# Tuning a nanobody against a ParB/Sulfiredoxin domain-containing protein

The target is a ParB/Sulfiredoxin domain-containing protein: MGKTYSVDALLDLTRNTPVVDFDLKRVTWMIDDDYDVKRMRAADISVPIIVTQLPTGEWVTLDGYHRVIKAAWQEKRKTIPAKIVTPQMLKTL

The starting nanobody, numbered sequentially along its chain: QVQLQESGGGLVQPGGSLRLSCAASGSSFRNFAHGWYRQPPGKQREWVATILKKNKTYYADSVKGRFAISRDNAKNTVYLQMNDLKPEDTAVYYCNAYQPNSLSWGQGTQVTVSS

Backbone model:
Amino acid sequence: MGKTYSVDALLDLTRNTPVVDFDLKRVTWMIDDDYDVKRMRAADISVPIIVTQLPTGEWVTLDGYHRVIKAAWQEKRKTIPAKIVTPQMLKTL
Amino acid sequence: QVQLQESGGGLVQPGGSLRLSCAASGSSFRNFAHGWYRQPPGKQREWVATILKKNKTYYADSVKGRFAISRDNAKNTVYLQMNDLKPEDTAVYYCNAYQPNSLSWGQGTQVTVSS
């Protein structure tokens, strides 16, 4: 069945997932130059992003796209707090 | 919110070809990546192919050289061209899309490769 996972479902799924320092270089490939500047400036980069790894080995955000942009581009951070979601965890949604 | 719909499945003889389509509709989102997955009868869903932004493509070893993933951004559609089909390619094929703060899956389309 077709399905779109909501942010609320992801937050519930990851409630007990450990927070790690995540290398921003793994996800900056996603950034487009026409991002919403107002939303980026309002982002709270202390809030853990949610990431998963594609079968290709590439990483994507499931939550926190604008937090990544702010942390990497504006604040020049090397890491950001993150929760890693595995494909097995996503199957329970 | 993006909705995905697969089409193009069917019954085909070994050695034949099919092209699957995955049409996206709904709210406008940027798609970081699209993937094709398949679930053979009685087996777990397995990865088939991925296309990233800038049309970088990746394939599972079992389909390299036979399958090709492509994208038409004007039509918001991702394709899977399947050539030289084999009975082991029989499966329900699913597409997905990764967007900022979203992961969406289609309903699936049946591909049956049989004599």
């Amino acid at each position: 069945m077709g399905k779109t996972y909501s942010v609320d479902a992801l937050l519930d799924l990851t409630r007990n997932t450990p927070v790690v320092d995540f290398d921003l270089k793994r996800v900056t490939w996603m950034i487009d130059d026409d991002y919403d500047v107002k939303r980026m400036r309002a982002a709270d980069i202390s809030v853990p992003i949610i990431v998963t790894q594609l079968p290709t080995g590439e990483w994507v955000t499931l939550d926190g796209y604008h937090r990544v942009i702010k942390a990497a581009w504006q604040e020049k951070r090397k890491t950001i707090p993150a929760k890693i979601v595995t494909p097995q965890m996503l199957k329970t949604l | 919110q993006v909705q995905l719909q697969e089409s193009g499945g069917g019954l085909v003889q070994p050695g034949g070809s099919l092209r699957l389509s995955c049409a996206a509709s709904g709210s406008s989102f940027r798609n970081f990546a699209h993937g094709w997955y398949r679930q053979p009868p009685g087996k777990q869903r397995e990865w088939v192919a991925t296309i990233l932004k800038k049309n970088k493509t990746y394939y599972a070893d079992s389909v390299k050289g036979r399958f090709a993933i492509s994208r038409d951004n004007a039509k918001n559609t991702v394709y899977l061209q399947m050539n030289d089909l084999k009975p082991e390619d029989t499966a329900v094929y699913y597409c997905n899309a990764y967007q900022p703060n979203s992961l969406s899956w289609g309903q699936g389309t049946q591909v049956t490769v049989s004599s």

All structures and effects on binding described here are computed predictions, not measurements.

## The CDRs around target M30 and L62

The first design swaps F to L at position 32, K to I at position 53 and S to G at position 102, and it is predicted to bind better. In CDR1, L32 keeps phenylalanine's contacts with target M30 and Y65 and adds V60. In CDR2, I53 gives up a salt bridge to target D32 and a hydrogen bond to the M30 backbone, and lies against W29 and M30. In CDR3, G102 forms a backbone hydrogen bond with target L62, which serine only grazed.

Binder K54 also gains a hydrogen bond to the backbone of target I31, while binder N101 loses its bond to target G64. No single swap can take the credit, and all three carry forward in the running best.

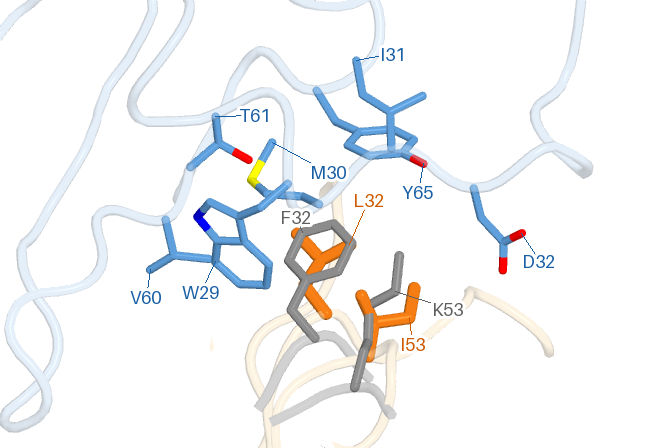
F to L at position 32 and K to I at position 53 beside target W29, M30, V60 and Y65, with old side chains gray, new ones orange and target residues blue. Throughout, dashed lines are the polar contacts of just the one model drawn; the text follows the consensus of the predictions, so the two can differ.

Swapping R to K at position 30, L to S at position 52 and N to Y at position 101 makes predicted affinity fall sharply. In the running best, R30 pairs with target D32 and D34, binder L52 rests on target W29 and E58, and binder N101 makes only glancing contact. The model cannot place the variant reliably, so the cause is unclear.

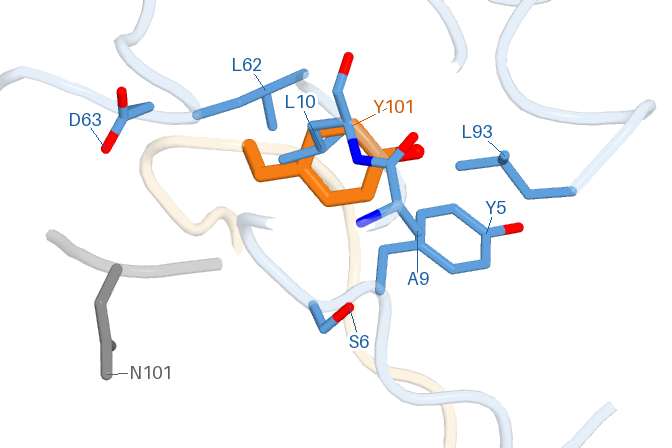
N to Y at position 101, overlaid on the earlier pose near target Y5, L62 and D63.

With only K to N at position 54, the nanobody is much less likely to bind, by the model. The bond to target I31 disappears, binder L32 leaves target V60 and Y65, and binder I53 leaves target M30. Asparagine may be too short for a contact that steadies the neighboring loops.

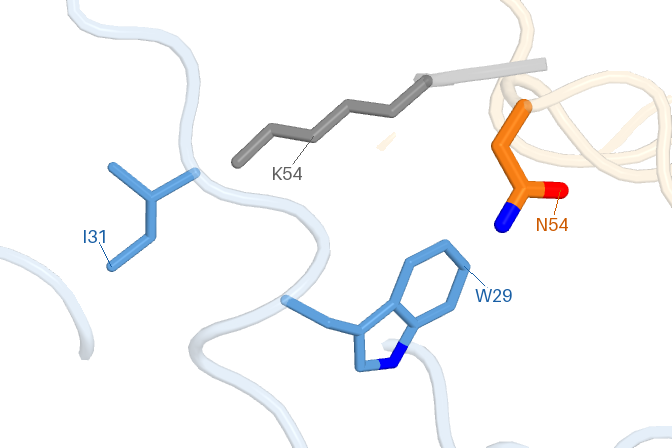
K to N at position 54 beside target W29 and I31.

The next design swaps L to F at position 32, P to Y at position 100 and L to F at position 103, and is predicted to bind worse. Binder F103 extends beyond target Y5 to L10, L62, L90 and L93, and binder Y100 keeps target Y65. However, F32 in CDR1 retains only target M30, while CDR2 loses its contacts with target M30 and I31. Extra packing in one place apparently does not repay losses elsewhere.

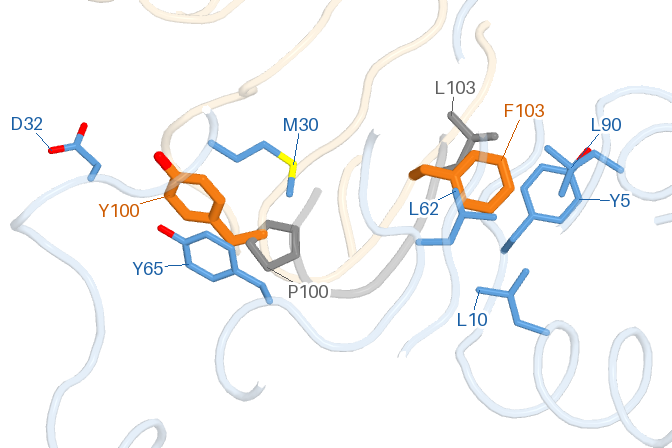
L to F at position 103 and P to Y at position 100 near target Y5, L10, L62 and Y65.

## The hydrophobic patch at target L54 and V60

Y to M at position 98 lowers predicted affinity greatly. The tyrosine lies across target L54, V60 and L62, whereas the methionine design has no dependable bound arrangement. A broad, rigid ring probably covers these strand residues better than a flexible chain.

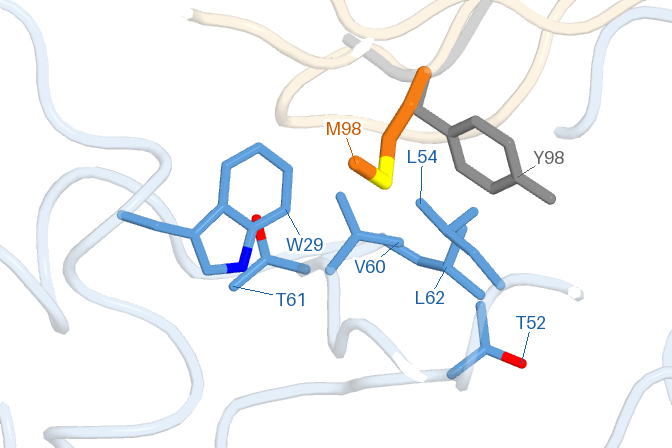
Y to M at position 98, overlaid on the earlier pose near target L54, V60 and L62.

A design with A to E at position 33, K to L at position 54 and L to Q at position 103 is predicted to bind far worse. Its placement is uncertain, and each swap is suspect. They put a charge near target L54, remove the amine that reaches target I31, and make the side chain against target Y5 polar.

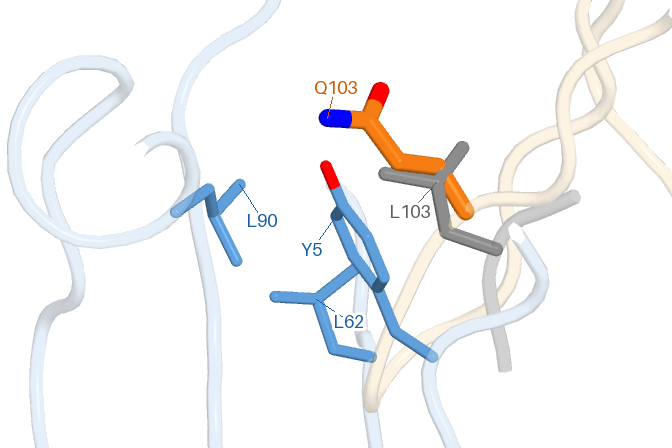
L to Q at position 103, overlaid on the earlier pose near target Y5, L62 and L90.

Combining L to Y at position 32, T to K at position 50 and Y to F at position 58 makes binding far less likely, by the model. No trustworthy complex emerges. Tyrosine may fit poorly by target M30 and V60, lysine may crowd target T56, and phenylalanine lacks the hydroxyl for a hydrogen bond to target E58.

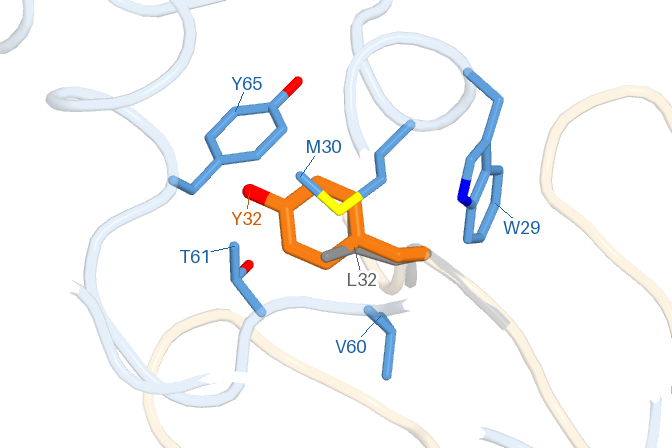
L to Y at position 32, overlaid on the earlier pose near target M30, V60 and Y65.

## The CDR1 edge of the interface

With N to P at position 31, predicted affinity rises. Neither residue holds a steady contact with the target, and binder R30 loses its packing against target D32, so the contacts do not explain the gain. Proline may stiffen the loop in a useful shape. P31 joins the running best.

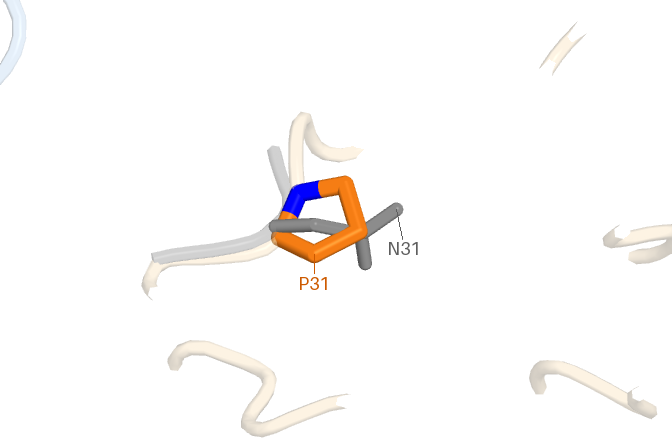
N to P at position 31, with no target residue near enough to draw.

F to S at position 29 leaves predicted affinity about the same. The phenylalanine only brushes target R39 and H66, and serine makes no lasting contact, so the ring seems to contribute little. The running best is unchanged.

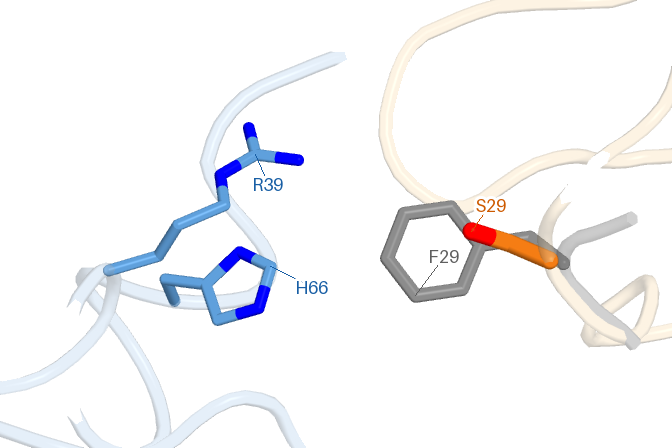
F to S at position 29 near target R39 and H66.

When F to S at position 29 comes with H to N at position 34 and Q to L at position 99, the design is predicted to bind better. Binder S29 and N34 have no steady target partner, and L99 adds only a light touch on target L62 to glutamine's on T61. These contacts explain little. Since the serine alone is neutral, the gain presumably needs at least one of the other swaps. All three enter the running best.

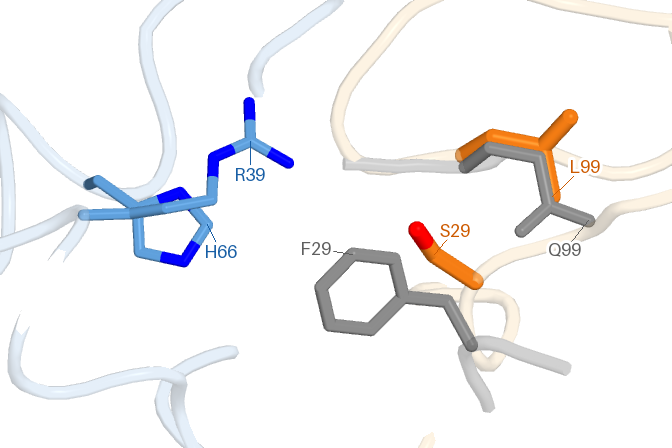
F to S at position 29 and Q to L at position 99, with target R39 and H66.

## The target backbone at I31 and L62, and the surface between

Swapping K to R at position 54, N to W at position 101 and G to Q at position 102 lowers predicted affinity. Binder R54 bonds to the backbone of target W29 as well as I31, and binder W101 stays peripheral. Binder Q102 meets target T4 but lacks glycine's backbone bond to L62, a plausible cost that this design does not isolate.

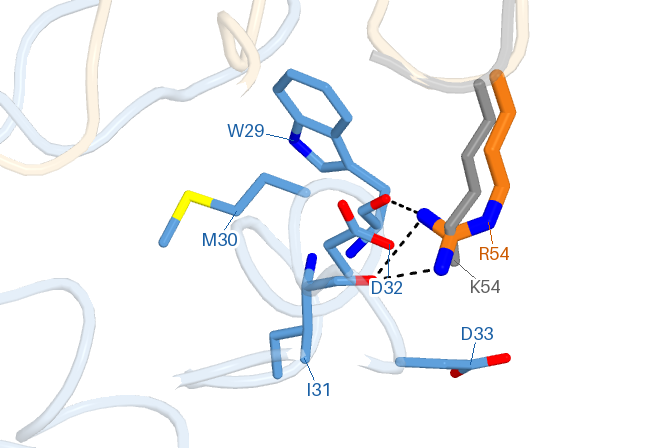
K to R at position 54 beside target W29, I31 and D32.

L to E at position 32 gives a design predicted to bind much worse. Leucine nestles among target M30, V60 and Y65, while glutamate leaves the model unsure where the nanobody sits. Burying a charge among those nonpolar groups is probably costly.

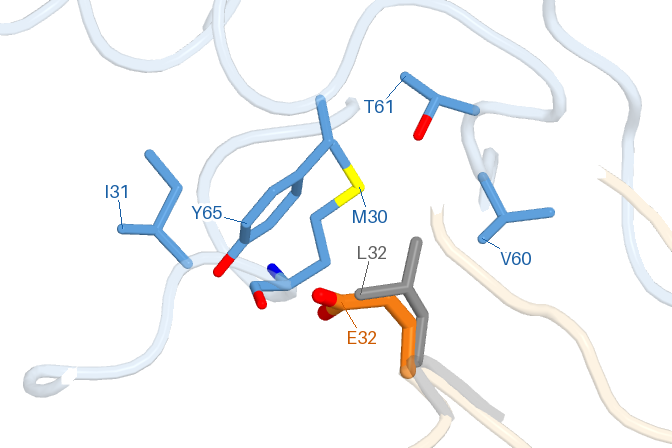
L to E at position 32, overlaid on the earlier pose near target M30, V60 and Y65.

After A to G at position 33, predicted affinity falls steeply. Alanine only skims target L54, yet without it binder I53 loses the contact it now makes with target D32, and binder K54 loses its bond to target I31. Glycine's flexibility may unsettle the support for CDR2.

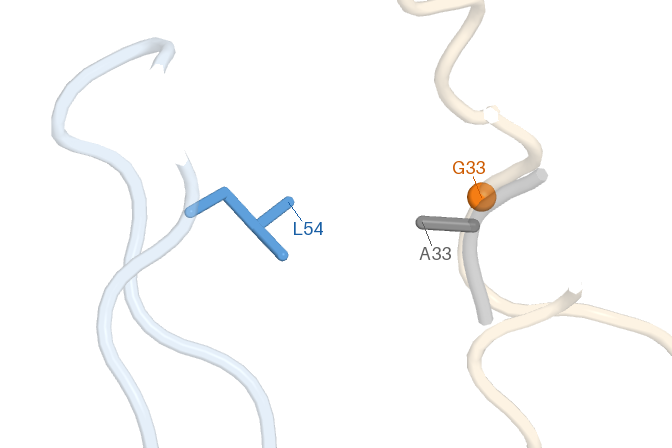
A to G at position 33 beside target L54.

K to S at position 54 makes the nanobody less likely to bind, by the model. Like asparagine, serine fails to keep the bond to target I31, which suggests that reach matters here as well as polarity.

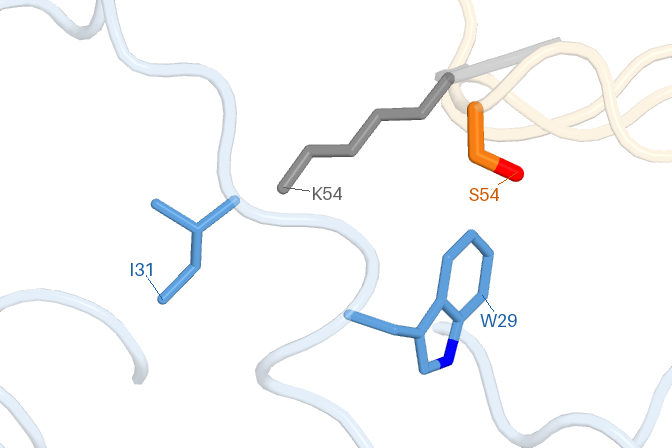
K to S at position 54 beside target W29 and I31.

With P to E at position 100, the design is predicted to bind about as well as the running best. Both side chains rest against target Y65, so this contact seems undemanding. Proline stays.

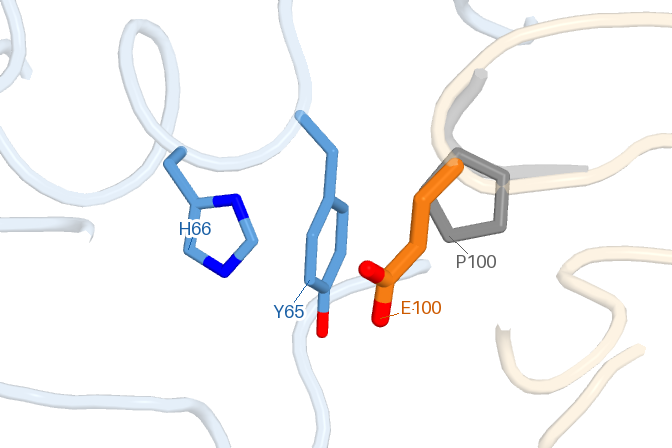
P to E at position 100 beside target Y65 and H66.

## CDR2 and CDR3 along the target's strands

A design with L to I at position 52, Y to W at position 58 and G to P at position 102 is predicted to bind worse. Binder I52 keeps target W29 but loses E58, and binder W58 keeps tyrosine's packing without its hydrogen bond to target E58. CDR2 also loses its I53 contact with target D32 and its bond to target I31.

Binder P102 touches target Y5, S6, V7, L10 and L62, and binder W105 gains target M1. Yet the backbone bond to target L62 is gone, perhaps because proline has no amide hydrogen. The added packing seems not to offset the losses.

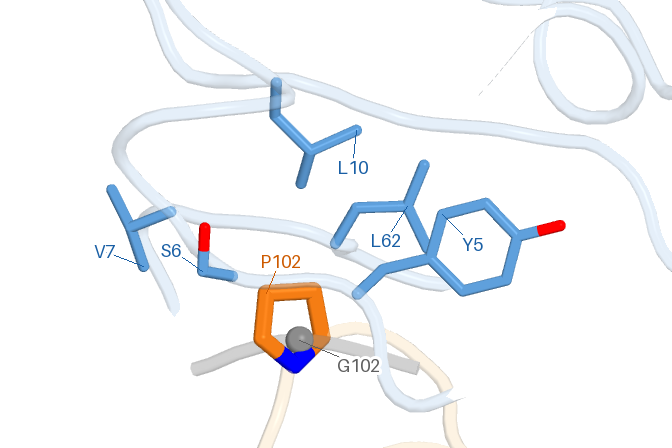
G to P at position 102 among target Y5, S6, V7, L10 and L62.

Together, R to N at position 30, A to H at position 33 and Y to K at position 98 bring a large fall in predicted affinity. With no reliable complex, the reasons are inferred. Asparagine cannot form the salt bridge to target D32, histidine may crowd target L54, and lysine puts a charge on the target's L54, V60 and L62 patch.

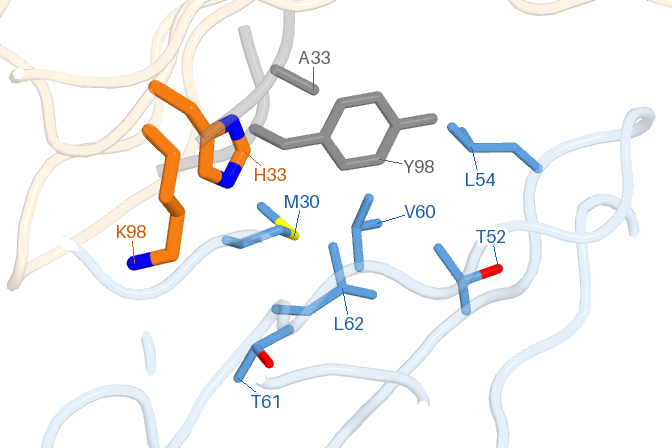
Y to K at position 98 and A to H at position 33 near target L54, V60 and L62.

Swapping Y to H at position 58, Y to R at position 98 and S to V at position 104 leaves the nanobody far less likely to bind, by the model. Its position on the target is unresolved. Losing the ring at binder position 98 may be enough, as with methionine, but the hydrogen bonds to target E58 and T4 are also at risk.

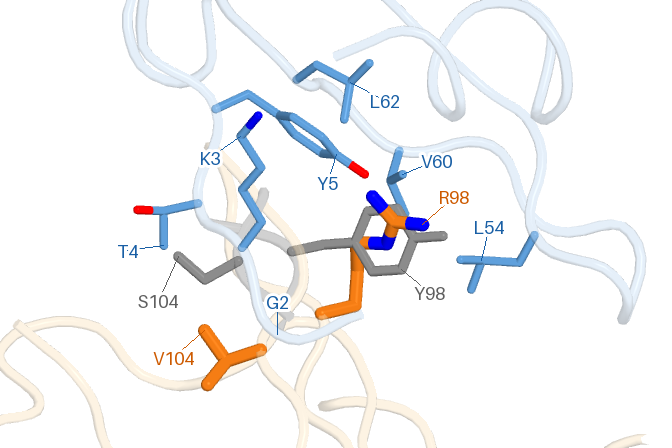
Y to R at position 98 and S to V at position 104 near target T4, L54, V60 and L62.

## The whole interface

The best design overall carries S29, P31, L32, N34, I53, L99 and G102. It is predicted to bind far better than the starting nanobody, with a confidently modelled interface.

Its sequence: QVQLQESGGGLVQPGGSLRLSCAASGSSSRPLANGWYRQPPGKQREWVATILIKNKTYYADSVKGRFAISRDNAKNTVYLQMNDLKPEDTAVYYCNAYLPNGLSWGQGTQVTVSS

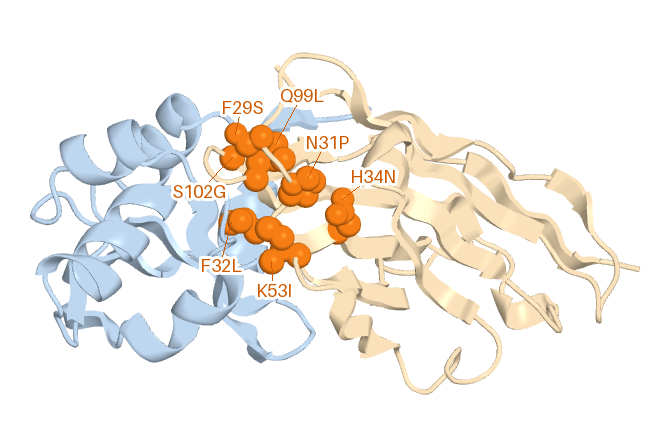
The final complex, with the target pale blue, the binder pale orange and side chains that differ from the start as orange spheres.

The predictions favor nonpolar cover for the target's hydrophobic surface: an aromatic ring at binder position 98 over target L54, V60 and L62, and leucine at binder position 32 against target M30, V60 and Y65. They also favor alanine at binder position 33 and a long hydrogen-bond donor, such as lysine, at 54 to reach the backbone of target I31.

Evidence from combined swaps is less direct. It supports binder G102 for backbone pairing with target L62, hydrophobic binder residues at 52 and 53 against target W29, and binder Y58 for its bond to target E58. The best design also keeps its R30 paired with target D32, and its L103, S104 and W105 along the target strand from K3 to Y5.

Binder positions 29 and 100 tolerate the swaps tried, and proline is favored at 31 despite having no steady target contact. The predictions argue against charge on the hydrophobic patch, short side chains at binder position 54, glycine at 33, and extra bulk that costs hydrogen bonds to the target's backbone.